Binder swaps against a winged helix-turn-helix transcriptional regulator

The target is a winged helix-turn-helix transcriptional regulator from the Bacteroidota/Chlorobiota group.

Target sequence: MPVTKKQPIKKEECTQYMLPLRDALNVLSGKWKIIILLALSMKDYRFKELQGEIDGIAAKMLSKELKELEENELIKRTVYDTMPIAIVYSITPYGKSLENVIEELRKWGLKHRKRIIKPVGGVIF
Starting binder sequence: SEEIEEEEKEEMKNLTPEQREEGERLVAEFKANPSFENFDKIAEAYKKHKDSDGMPWFRRQYIKYMVVMAQRAFLQ

This is the structural model for those sequences.
């Protein structure tokens, strides 16, 4: 029985390793998704309340972003059988798990800005 | 909103005097000069107090001012 042999990495296998990174980047992409997640981390909101918390977001854009976040299970849309019917958006535990990811990106970005804003302190003679 | 203000008041009841002085100072510093560095101090205070009864109030400040910073960076 032959000794276990390392197989070369196939193109399909490399793609599979990078898809999770691409998916994470897509979830956080655009100018609204992070802000929406942060707002819902403070409290549950009805649509108009949430729109009021996010400066400059149009209703059509907010609806689109909420649908995408819901499809990724980062938020939950709950319909309450009240008079009138109440629709409430809330962050899920899965959505809350992104808080640490966002904070690590923020911290790295701060270090990166300090590096770039203060380039190597070479003195030119 | 009135709901957020009432929730914040309830959360403030759980702050020690030292936490309250620290938190109010950091928030005032950020409001006077909204910078990445002053926000980072708020973020570090939240991390520092994550295991305390004061944690909800510090988290609220972190999220509130992260929204402010994000709106300035991404939307303006």
């Amino acid at each position: 029985m032959p000794v276990t042999k390392k197989q070369p990495i196939k193109k399909e296998e490399c793609t599979q390793y990078m898809l999770p990174l691409r998916d994470a980047l897509n979830v956080l992409s655009g100018k609204w998704k992070i802000i929406i997640l942060l707002a819902l981390s403070m409290k549950d909101y009805r649509f108009k309340e949430l729109q009021g918390e996010i400066d400059g977001i149009a209703a059509k854009m907010l609806s689109k972003e909420l649908k995408e976040l819901e499809e990724n299970e980062l938020i939950k849309r709950t319909v309450y059988d009240t008079m009138p019917i109440a629709i409430v958006y809330s962050i899920t535990p899965y959505g809350k798990s992104l808080e640490n990811v966002i904070e690590e990106l923020r911290k790295w970005g701060l270090k990166h800005r300090k590096r770039i804003i203060k380039p190597v302190g070479g003195v030119i003679f | 909103s009135e709901e957020i203000e009432e929730e914040e008041k309830e959360e403030m009841k759980n702050l020690t005097p030292e936490q309250r002085e620290e938190g109010e100072r950091l928030v005032a510093e950020f409001k006077a000069n909204p910078s990445f560095e002053n926000f980072d101090k708020i973020a570090e205070a939240y991390k520092k107090h994550k295991d305390s009864d004061g944690m909800p109030w510090f988290r609220r400040q972190y999220i509130k001012y992260m929204v402010v910073m994000a709106q300035r960076a991404f939307l303006q």

Everything said here about structure and binding rests on computational prediction, not on measurement.

Take the starting binder as the baseline. Its Lys64, on helix 4, only grazes the target's Met42. Suppose K64E were introduced into the binder. What would happen to its binding?

Probably little change at all, by prediction, so the baseline keeps Lys64. In the model Glu64 rests against Met42, and the binder's Gln71 gains a hydrogen bond to the backbone of target Asp55, while the binder's Ala70 loses its contact with target Ile35. These small gains and losses may simply offset each other.

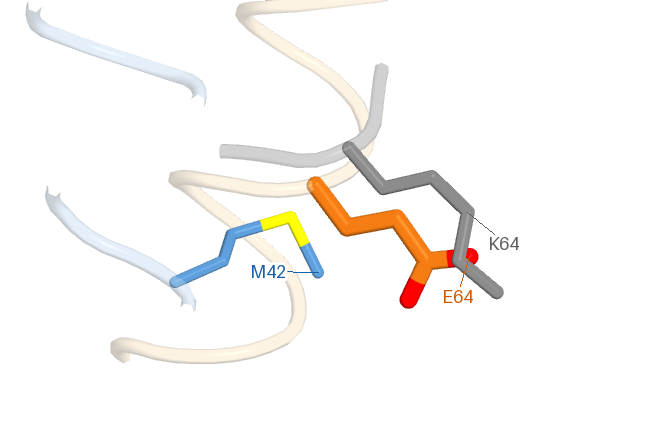
Close-up of K64E beside target Met42, with the old side chain in gray, the new one in orange and the target in blue. The close-ups each come from a single predicted structure, whose polar contacts are dashed; only those that persist from model to model count as bonds in the text.

On the binder's helix 3, Glu37 sits at the edge of target Leu110 and Lys114. On helix 4, Lys64 grazes Met42, and Leu75 lies against Lys31, Trp32 and Ile35. Would you kindly tell me whether the E37L + K64F + L75Y mutant is a gain or a loss for binding, in your view?

Seemingly a loss, according to the prediction, and the baseline stands. The model does not settle on a trustworthy placement for this mutant, so there are no new contacts to read. The three swaps came together, and nothing here shows which of them does the harm.

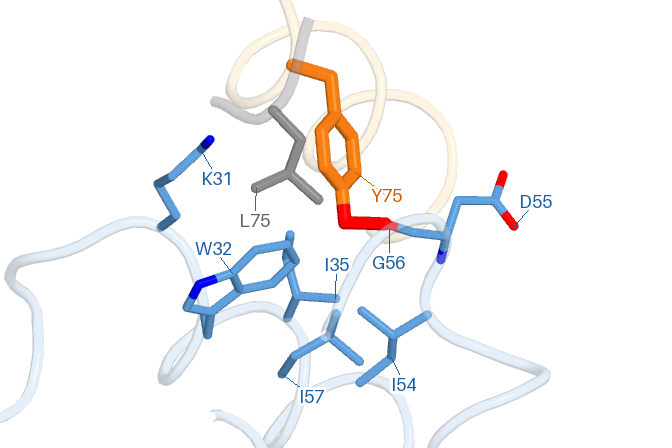
Close-up of L75Y, with target residues including Lys31, Trp32, Ile35 and Asp55.

Phe74, near the end of the binder's helix 4, lies against Lys31, Ile34 and Ile35 of the target. Indicate whether F74L raises, lowers, or preserves binding to the target.

Raises it, the prediction says, and Leu74 joins the baseline. The new side chain still covers Lys31 and Ile35, though not Ile34, and the backbone at Leu74 now hydrogen-bonds to Lys31. Elsewhere, the binder's Tyr46 comes to rest against target Glu99. Perhaps the smaller greasy side chain suits this spot better than the bulky ring.

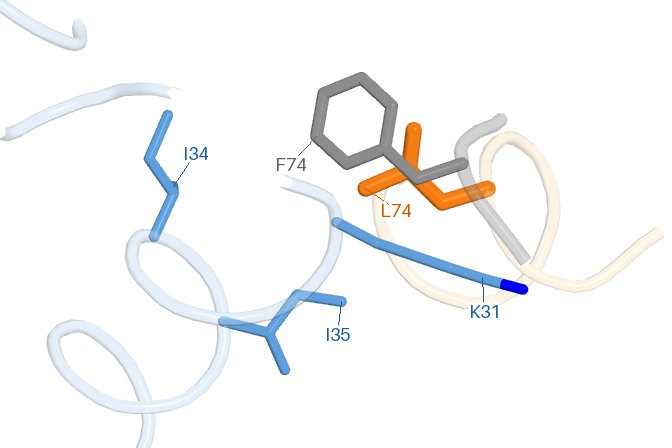
Close-up of F74L beside target Lys31, Ile34 and Ile35.

Arg59, on the binder's helix 4, forms a salt bridge with target Glu99. Would R59S disrupt binding to the target?

Yes, binding is predicted to be badly disrupted, and the baseline keeps Arg59. No reliable placement comes out of the model, so the new contacts are unknown. The likely reason is charge: serine has none, and cannot replace the salt bridge to Glu99.

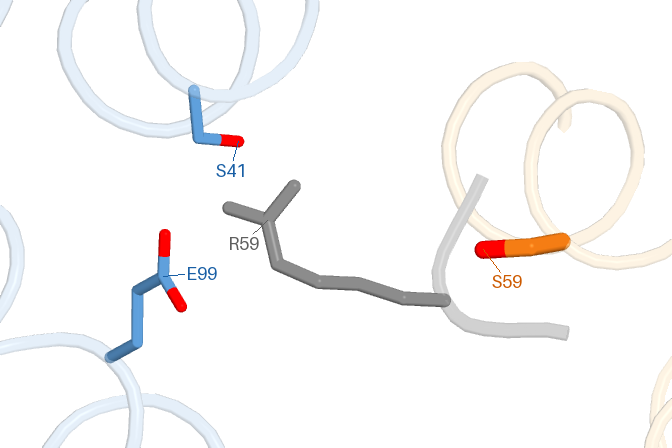
Close-up of R59S beside target Ser41 and Glu99.

Val67, in the middle of the binder's helix 4, touches only Leu38 of the target. Would you be so kind as to tell me whether the V67F mutant binds the target more tightly or more loosely than the baseline does?

Much more tightly, by prediction, and Phe67 is carried forward. The ring reaches Ile35, Leu38, Ala39, Met42 and Ile54, at the cost of the binder's Lys64 losing its contact with Met42. A large, greasy side chain probably suits this patch because the patch is itself mostly greasy and valine leaves much of it uncovered.

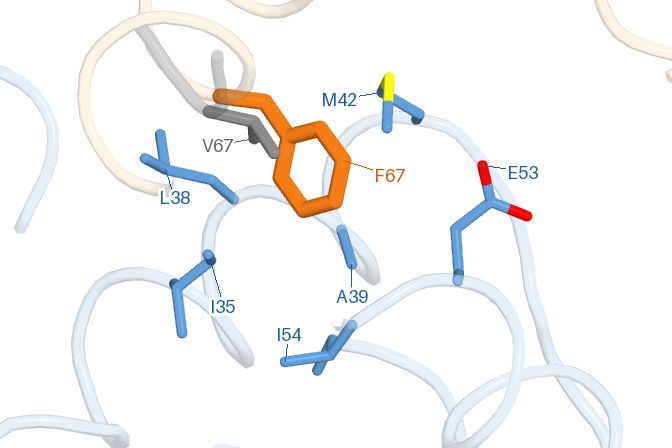
Close-up of V67F among target Ile35, Leu38, Ala39, Met42, Glu53 and Ile54.

Glu3, on the binder's helix 1, now sits only loosely by target Lys43. On helix 4, Met66 covers Leu38 and Arg106, and Ala70 rests on Ile35. Is complex formation with the target favoured or disfavoured by E3I + M66D + A70S?

Strongly disfavoured, the prediction says, and the baseline is unchanged. The model gives no dependable placement. Asp66 would bring a charge to greasy Leu38, which may hurt, but the three swaps were made together and the blame cannot be divided.

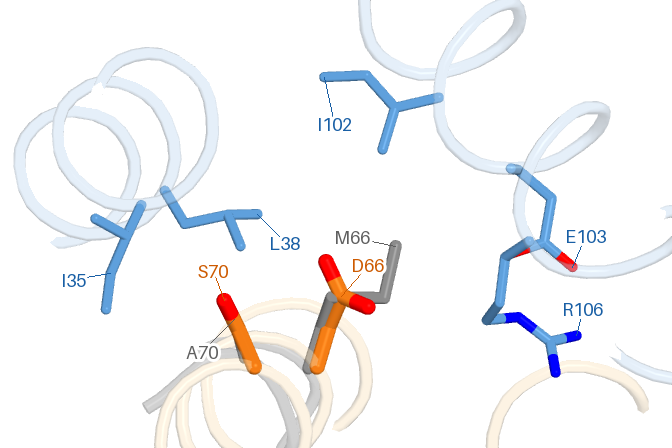
Close-up of M66D and A70S, with the mutant laid onto the earlier design's pose, near target Ile35, Leu38, Ile102, Glu103 and Arg106.

Arg60, on the binder's helix 4, makes only slight contact with target Met42. Suppose R60L were introduced into the binder. What would happen to its binding?

Probably little change at all, as modelled, and the baseline keeps Arg60. Leu60 touches Met42 just as lightly, while the binder's Met66 loses its contact with Arg106. A position that meets the target so little likely has little to lose or gain.

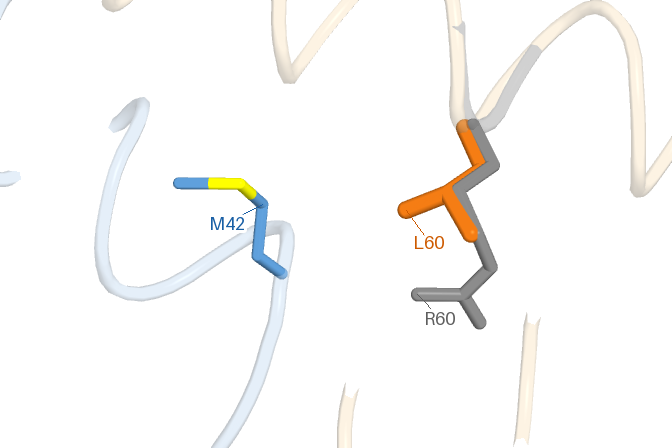
Close-up of R60L beside target Met42.

Phe36, on the binder's helix 3, lies against target Leu110 and Arg113. On helix 4, Arg60 grazes Met42, and Leu75 now rests on Asp55. Would you kindly tell me whether the F36M + R60V + L75Y mutant is a gain or a loss for binding, in your view?

Seemingly a loss, by prediction, so none of the three is kept. Met36 covers Leu110 and Arg106 instead of Arg113, Val60 has no lasting contact, and Tyr75 stays on Asp55. These modest shifts do not clearly explain the drop, and the swaps cannot be told apart.

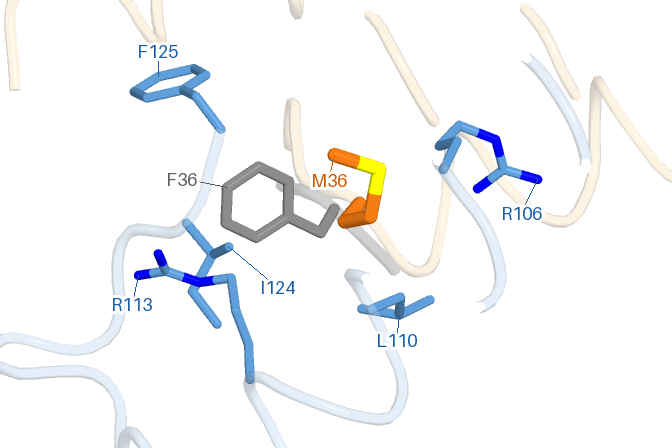
Close-up of F36M, with target residues including Arg106, Leu110 and Arg113.

Phe36 still lies against Leu110 and Arg113, and Arg60 still grazes Met42. Trp57, also on the binder's helix 4, has no lasting contact with the target. Indicate whether F36D + W57Y + R60L raises, lowers, or preserves binding to the target.

Raises it, the prediction says, and all three swaps enter the baseline. Asp36 touches Leu110 but no longer Arg113, Tyr57 still misses the target, and Leu60 only grazes Met42. Elsewhere on the binder, Lys64 regains Met42, Met66 trades Arg106 for Ile102, and Glu3 comes near the like-charged Glu49. R60L alone made little difference, so the gain probably needs F36D, W57Y or some combination, but the contacts do not say which.

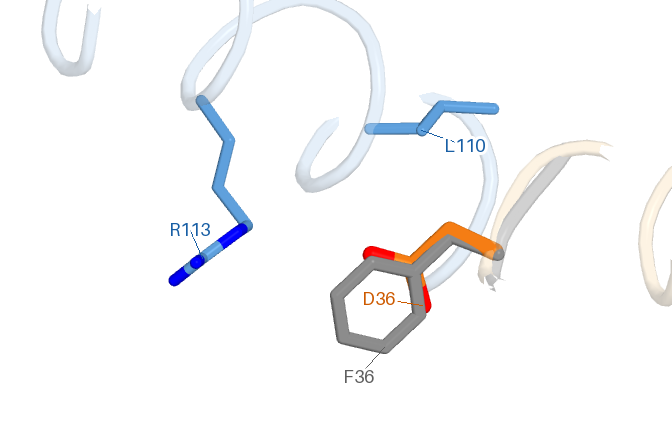
Close-up of F36D beside target Leu110 and Arg113.

Asp53 sits in a loop of the binder, without lasting contact with the target. Would D53P disrupt binding to the target?

No, binding looks undisturbed in the prediction, and without a gain the baseline keeps Asp53. Pro53 does not meet the target either, though the binder's Lys50 picks up a hydrogen bond to target Asn100. The swap probably matters little because the residue lies away from the interface.

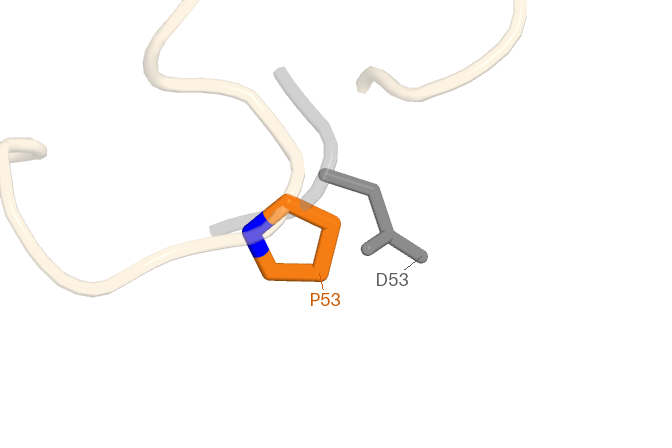
Close-up of D53P, where no target residue is close enough to be drawn.

Asp40, on the binder's helix 3, pairs with target Arg106 in a salt bridge and touches Leu110, with like-charged Glu103 nearby. On helix 4, Phe67 covers Ile35, Leu38, Ala39, Met42, Glu53 and Ile54, and Gln71 hydrogen-bonds to the backbone of Glu53 and Asp55. Would you be so kind as to tell me whether the D40M + F67V + Q71D mutant binds the target more tightly or more loosely than the baseline does?

Far more loosely, by prediction, and the baseline stays. No placement can be trusted, so new contacts are unknown. Methionine cannot form the salt bridge and valine covers less than phenylalanine, so either could contribute, but the shares remain unknown.

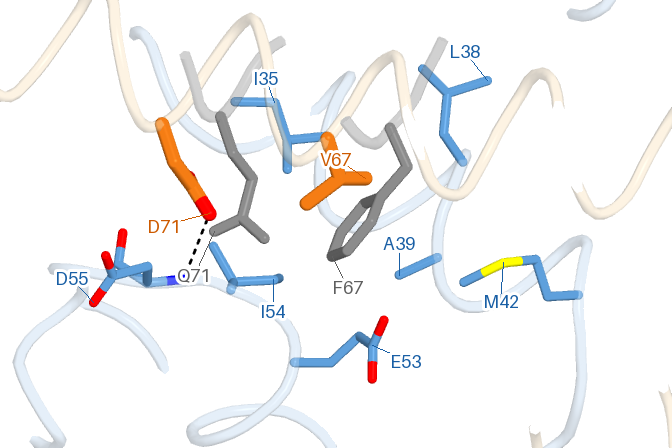
Close-up of F67V and Q71D, with target residues including Ile35, Leu38, Met42, Glu53 and Asp55.

Glu7 on the binder's helix 1 and Leu60 on helix 4 each graze target Met42, while Phe67 covers its broad patch from Ile35 to Ile54. Is complex formation with the target favoured or disfavoured by E7L + L60N + F67L?

Disfavoured, as predicted, and the baseline holds. Leu7 and Asn60 graze Met42 as before. Leu67 keeps Ile35, Leu38 and Ala39 but gives up Met42, Glu53 and Ile54. Meanwhile the binder's Met66 gains Arg106 and Gln71 no longer rests on Asp55. The smaller side chain at 67 is a plausible cause, though not an isolated one.

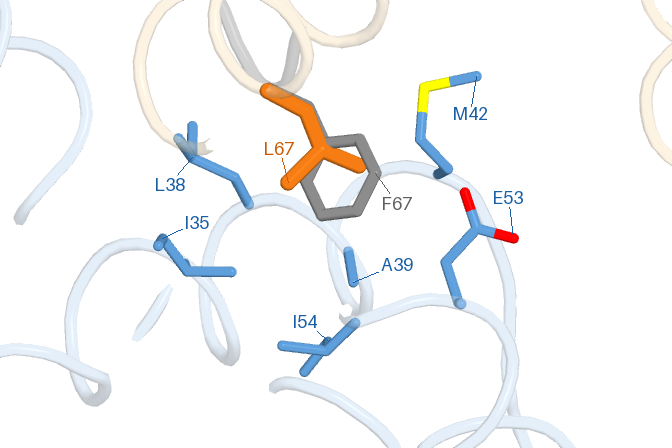
Close-up of F67L among target Ile35, Leu38, Ala39, Met42, Glu53 and Ile54.

Ala43, on the binder's helix 3, lightly meets target Glu103 and Arg106. On helix 4, Arg59 holds its salt bridge with Glu99, and Ala70 rests on Ile35. Suppose A43V + R59E + A70F were introduced into the binder. What would happen to its binding?

It would probably weaken a great deal, and the baseline is kept. The binder shifts on the target in the model. Val43 touches the same residues lightly, Glu59 pairs with Lys96 but sits near like-charged Glu99, and Phe70 reaches Ile34 and Ile35. The binder's Asp40 loses Leu110 and its Met66 loses Ile102. Repulsion at Glu99 may contribute, but the swaps are not separated.

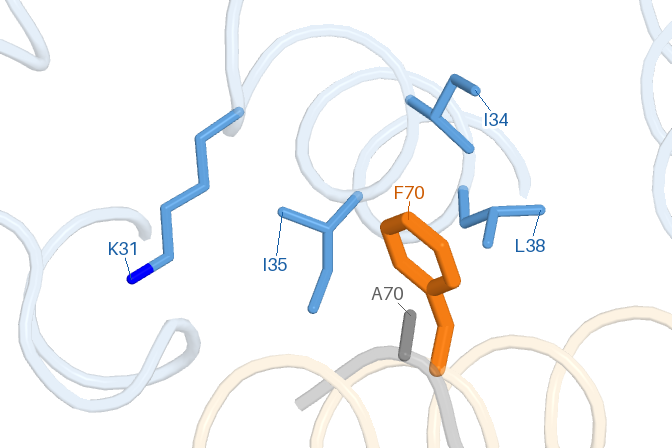
Close-up of A70F beside target Lys31, Ile34, Ile35 and Leu38.

Ala70, on the binder's helix 4, rests against target Ile35. Would you kindly tell me whether the A70D mutant is a gain or a loss for binding, in your view?

Seemingly a heavy loss, by prediction, and Ala70 stays in the baseline. The model finds no placement worth trusting. With only one swap made, the effect belongs to this position, and the likely reason is that a charged side chain is a poor partner for greasy Ile35.

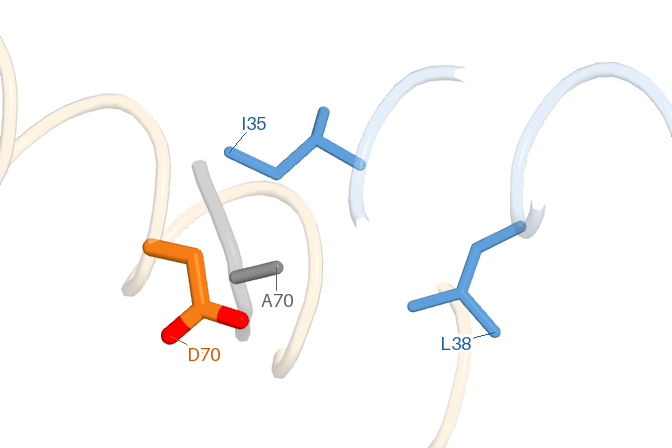
Close-up of A70D beside target Ile35 and Leu38.

Ile4, on the binder's helix 1, lies against target Met42 and Lys43. Phe39, on helix 3, covers Arg106, and Phe67, on helix 4, fills its patch between Ile35 and Ile54. Indicate whether I4F + F39E + F67I raises, lowers, or preserves binding to the target.

Lowers it, and by a wide margin in the prediction, so the baseline does not move. No dependable contacts emerge. Isoleucine is smaller than phenylalanine and may cover less at 67, but what the other two swaps contribute is unknown.

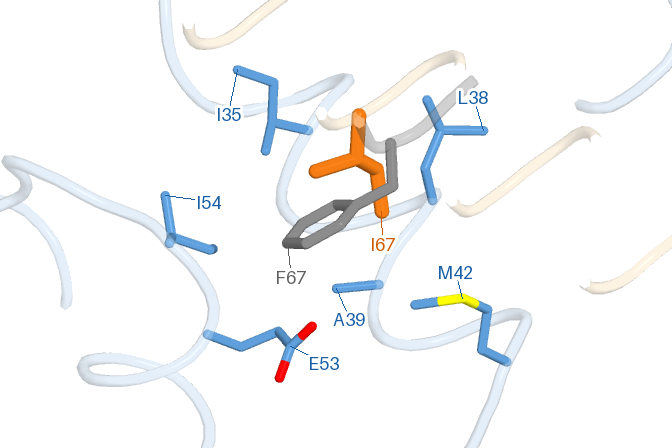
Close-up of F67I among target Ile35, Leu38, Ala39, Met42, Glu53 and Ile54.

Asp40, on the binder's helix 3, holds its salt bridge with target Arg106 and touches Leu110, with Glu103 close by. Would D40I disrupt binding to the target?

Yes, binding is predicted to be severely disrupted, and the baseline keeps Asp40. Ile40 makes no lasting contact, and the binder's Tyr46 and Tyr62 lose their packing against Glu99 and Glu103. Isoleucine carries no charge to pair with Arg106, which is probably the main cost.

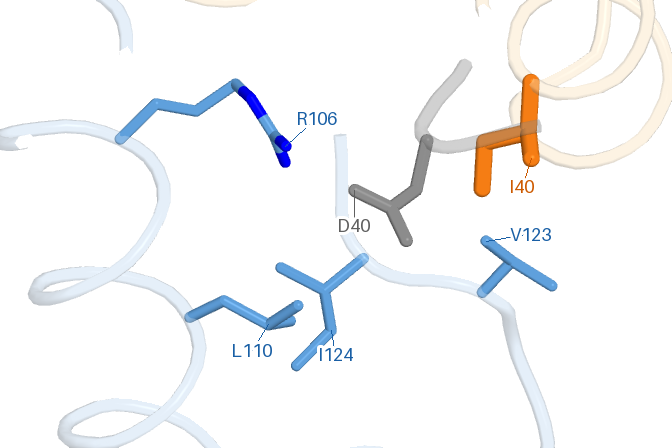
Close-up of D40I, with target residues Arg106, Leu110, Val123 and Ile124.

Glu3, on the binder's helix 1, now rests on target Lys43 and forms a salt bridge with it, despite like-charged Glu49 nearby. Would you be so kind as to tell me whether the E3Y mutant binds the target more tightly or more loosely than the baseline does?

More loosely, unfortunately, by prediction, and Glu3 remains. Tyr3 still lies against Lys43 but without the salt bridge, and the binder's Ala70 loses Ile35. The missing charge pair is the likely reason.

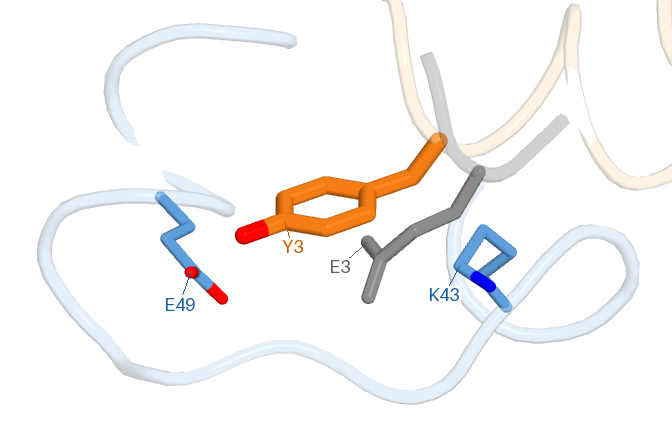
Close-up of E3Y beside target Lys43 and Glu49.

The best design is therefore the baseline as it now stands, the starting binder with F36D + W57Y + R60L + V67F + F74L, and it is predicted to bind far better than the start.

Final binder sequence: SEEIEEEEKEEMKNLTPEQREEGERLVAEFKANPSDENFDKIAEAYKKHKDSDGMPYFRLQYIKYMFVMAQRALLQ

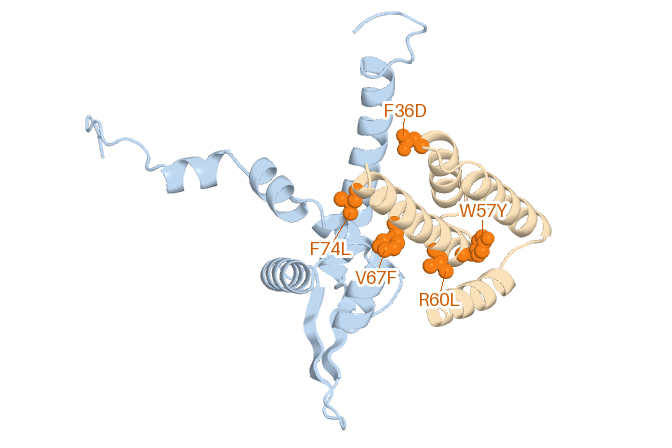
The whole final complex, with the target in pale blue, the binder in pale orange and the side chains that differ from the start as orange spheres.

What does this target want from a binder? The predictions favor a greasy face on helix 4, framed by well-placed charges. Position 67 wants a large aromatic side chain over Ile35, Leu38, Ala39, Met42 and Ile54. Phenylalanine clearly beat valine there, and every mutant that returned to a smaller side chain fell, though always alongside other swaps. Position 70 wants something small and uncharged against Ile35: aspartate alone was very costly, while serine and phenylalanine failed only in company. At 74, leucine is favored over phenylalanine.

The charges need matching partners. Arg59 should face Glu99, Asp40 should face Arg106, and Glu3 should face Lys43. Removing any of these charges in a single swap weakened predicted binding, most severely at 59 and 40.

Positions 53, 60 and 64 tolerated the single swaps tried, so they offer some freedom. Position 36 is less clear, since aspartate arrived in a gaining group and methionine in a losing one. Tyrosine at 75 appeared only in losing groups, so keeping leucine is the cautious choice. Above all, avoid putting a charge against Ile35, shrinking the side chain at 67, or discarding a salt bridge for a greasy side chain.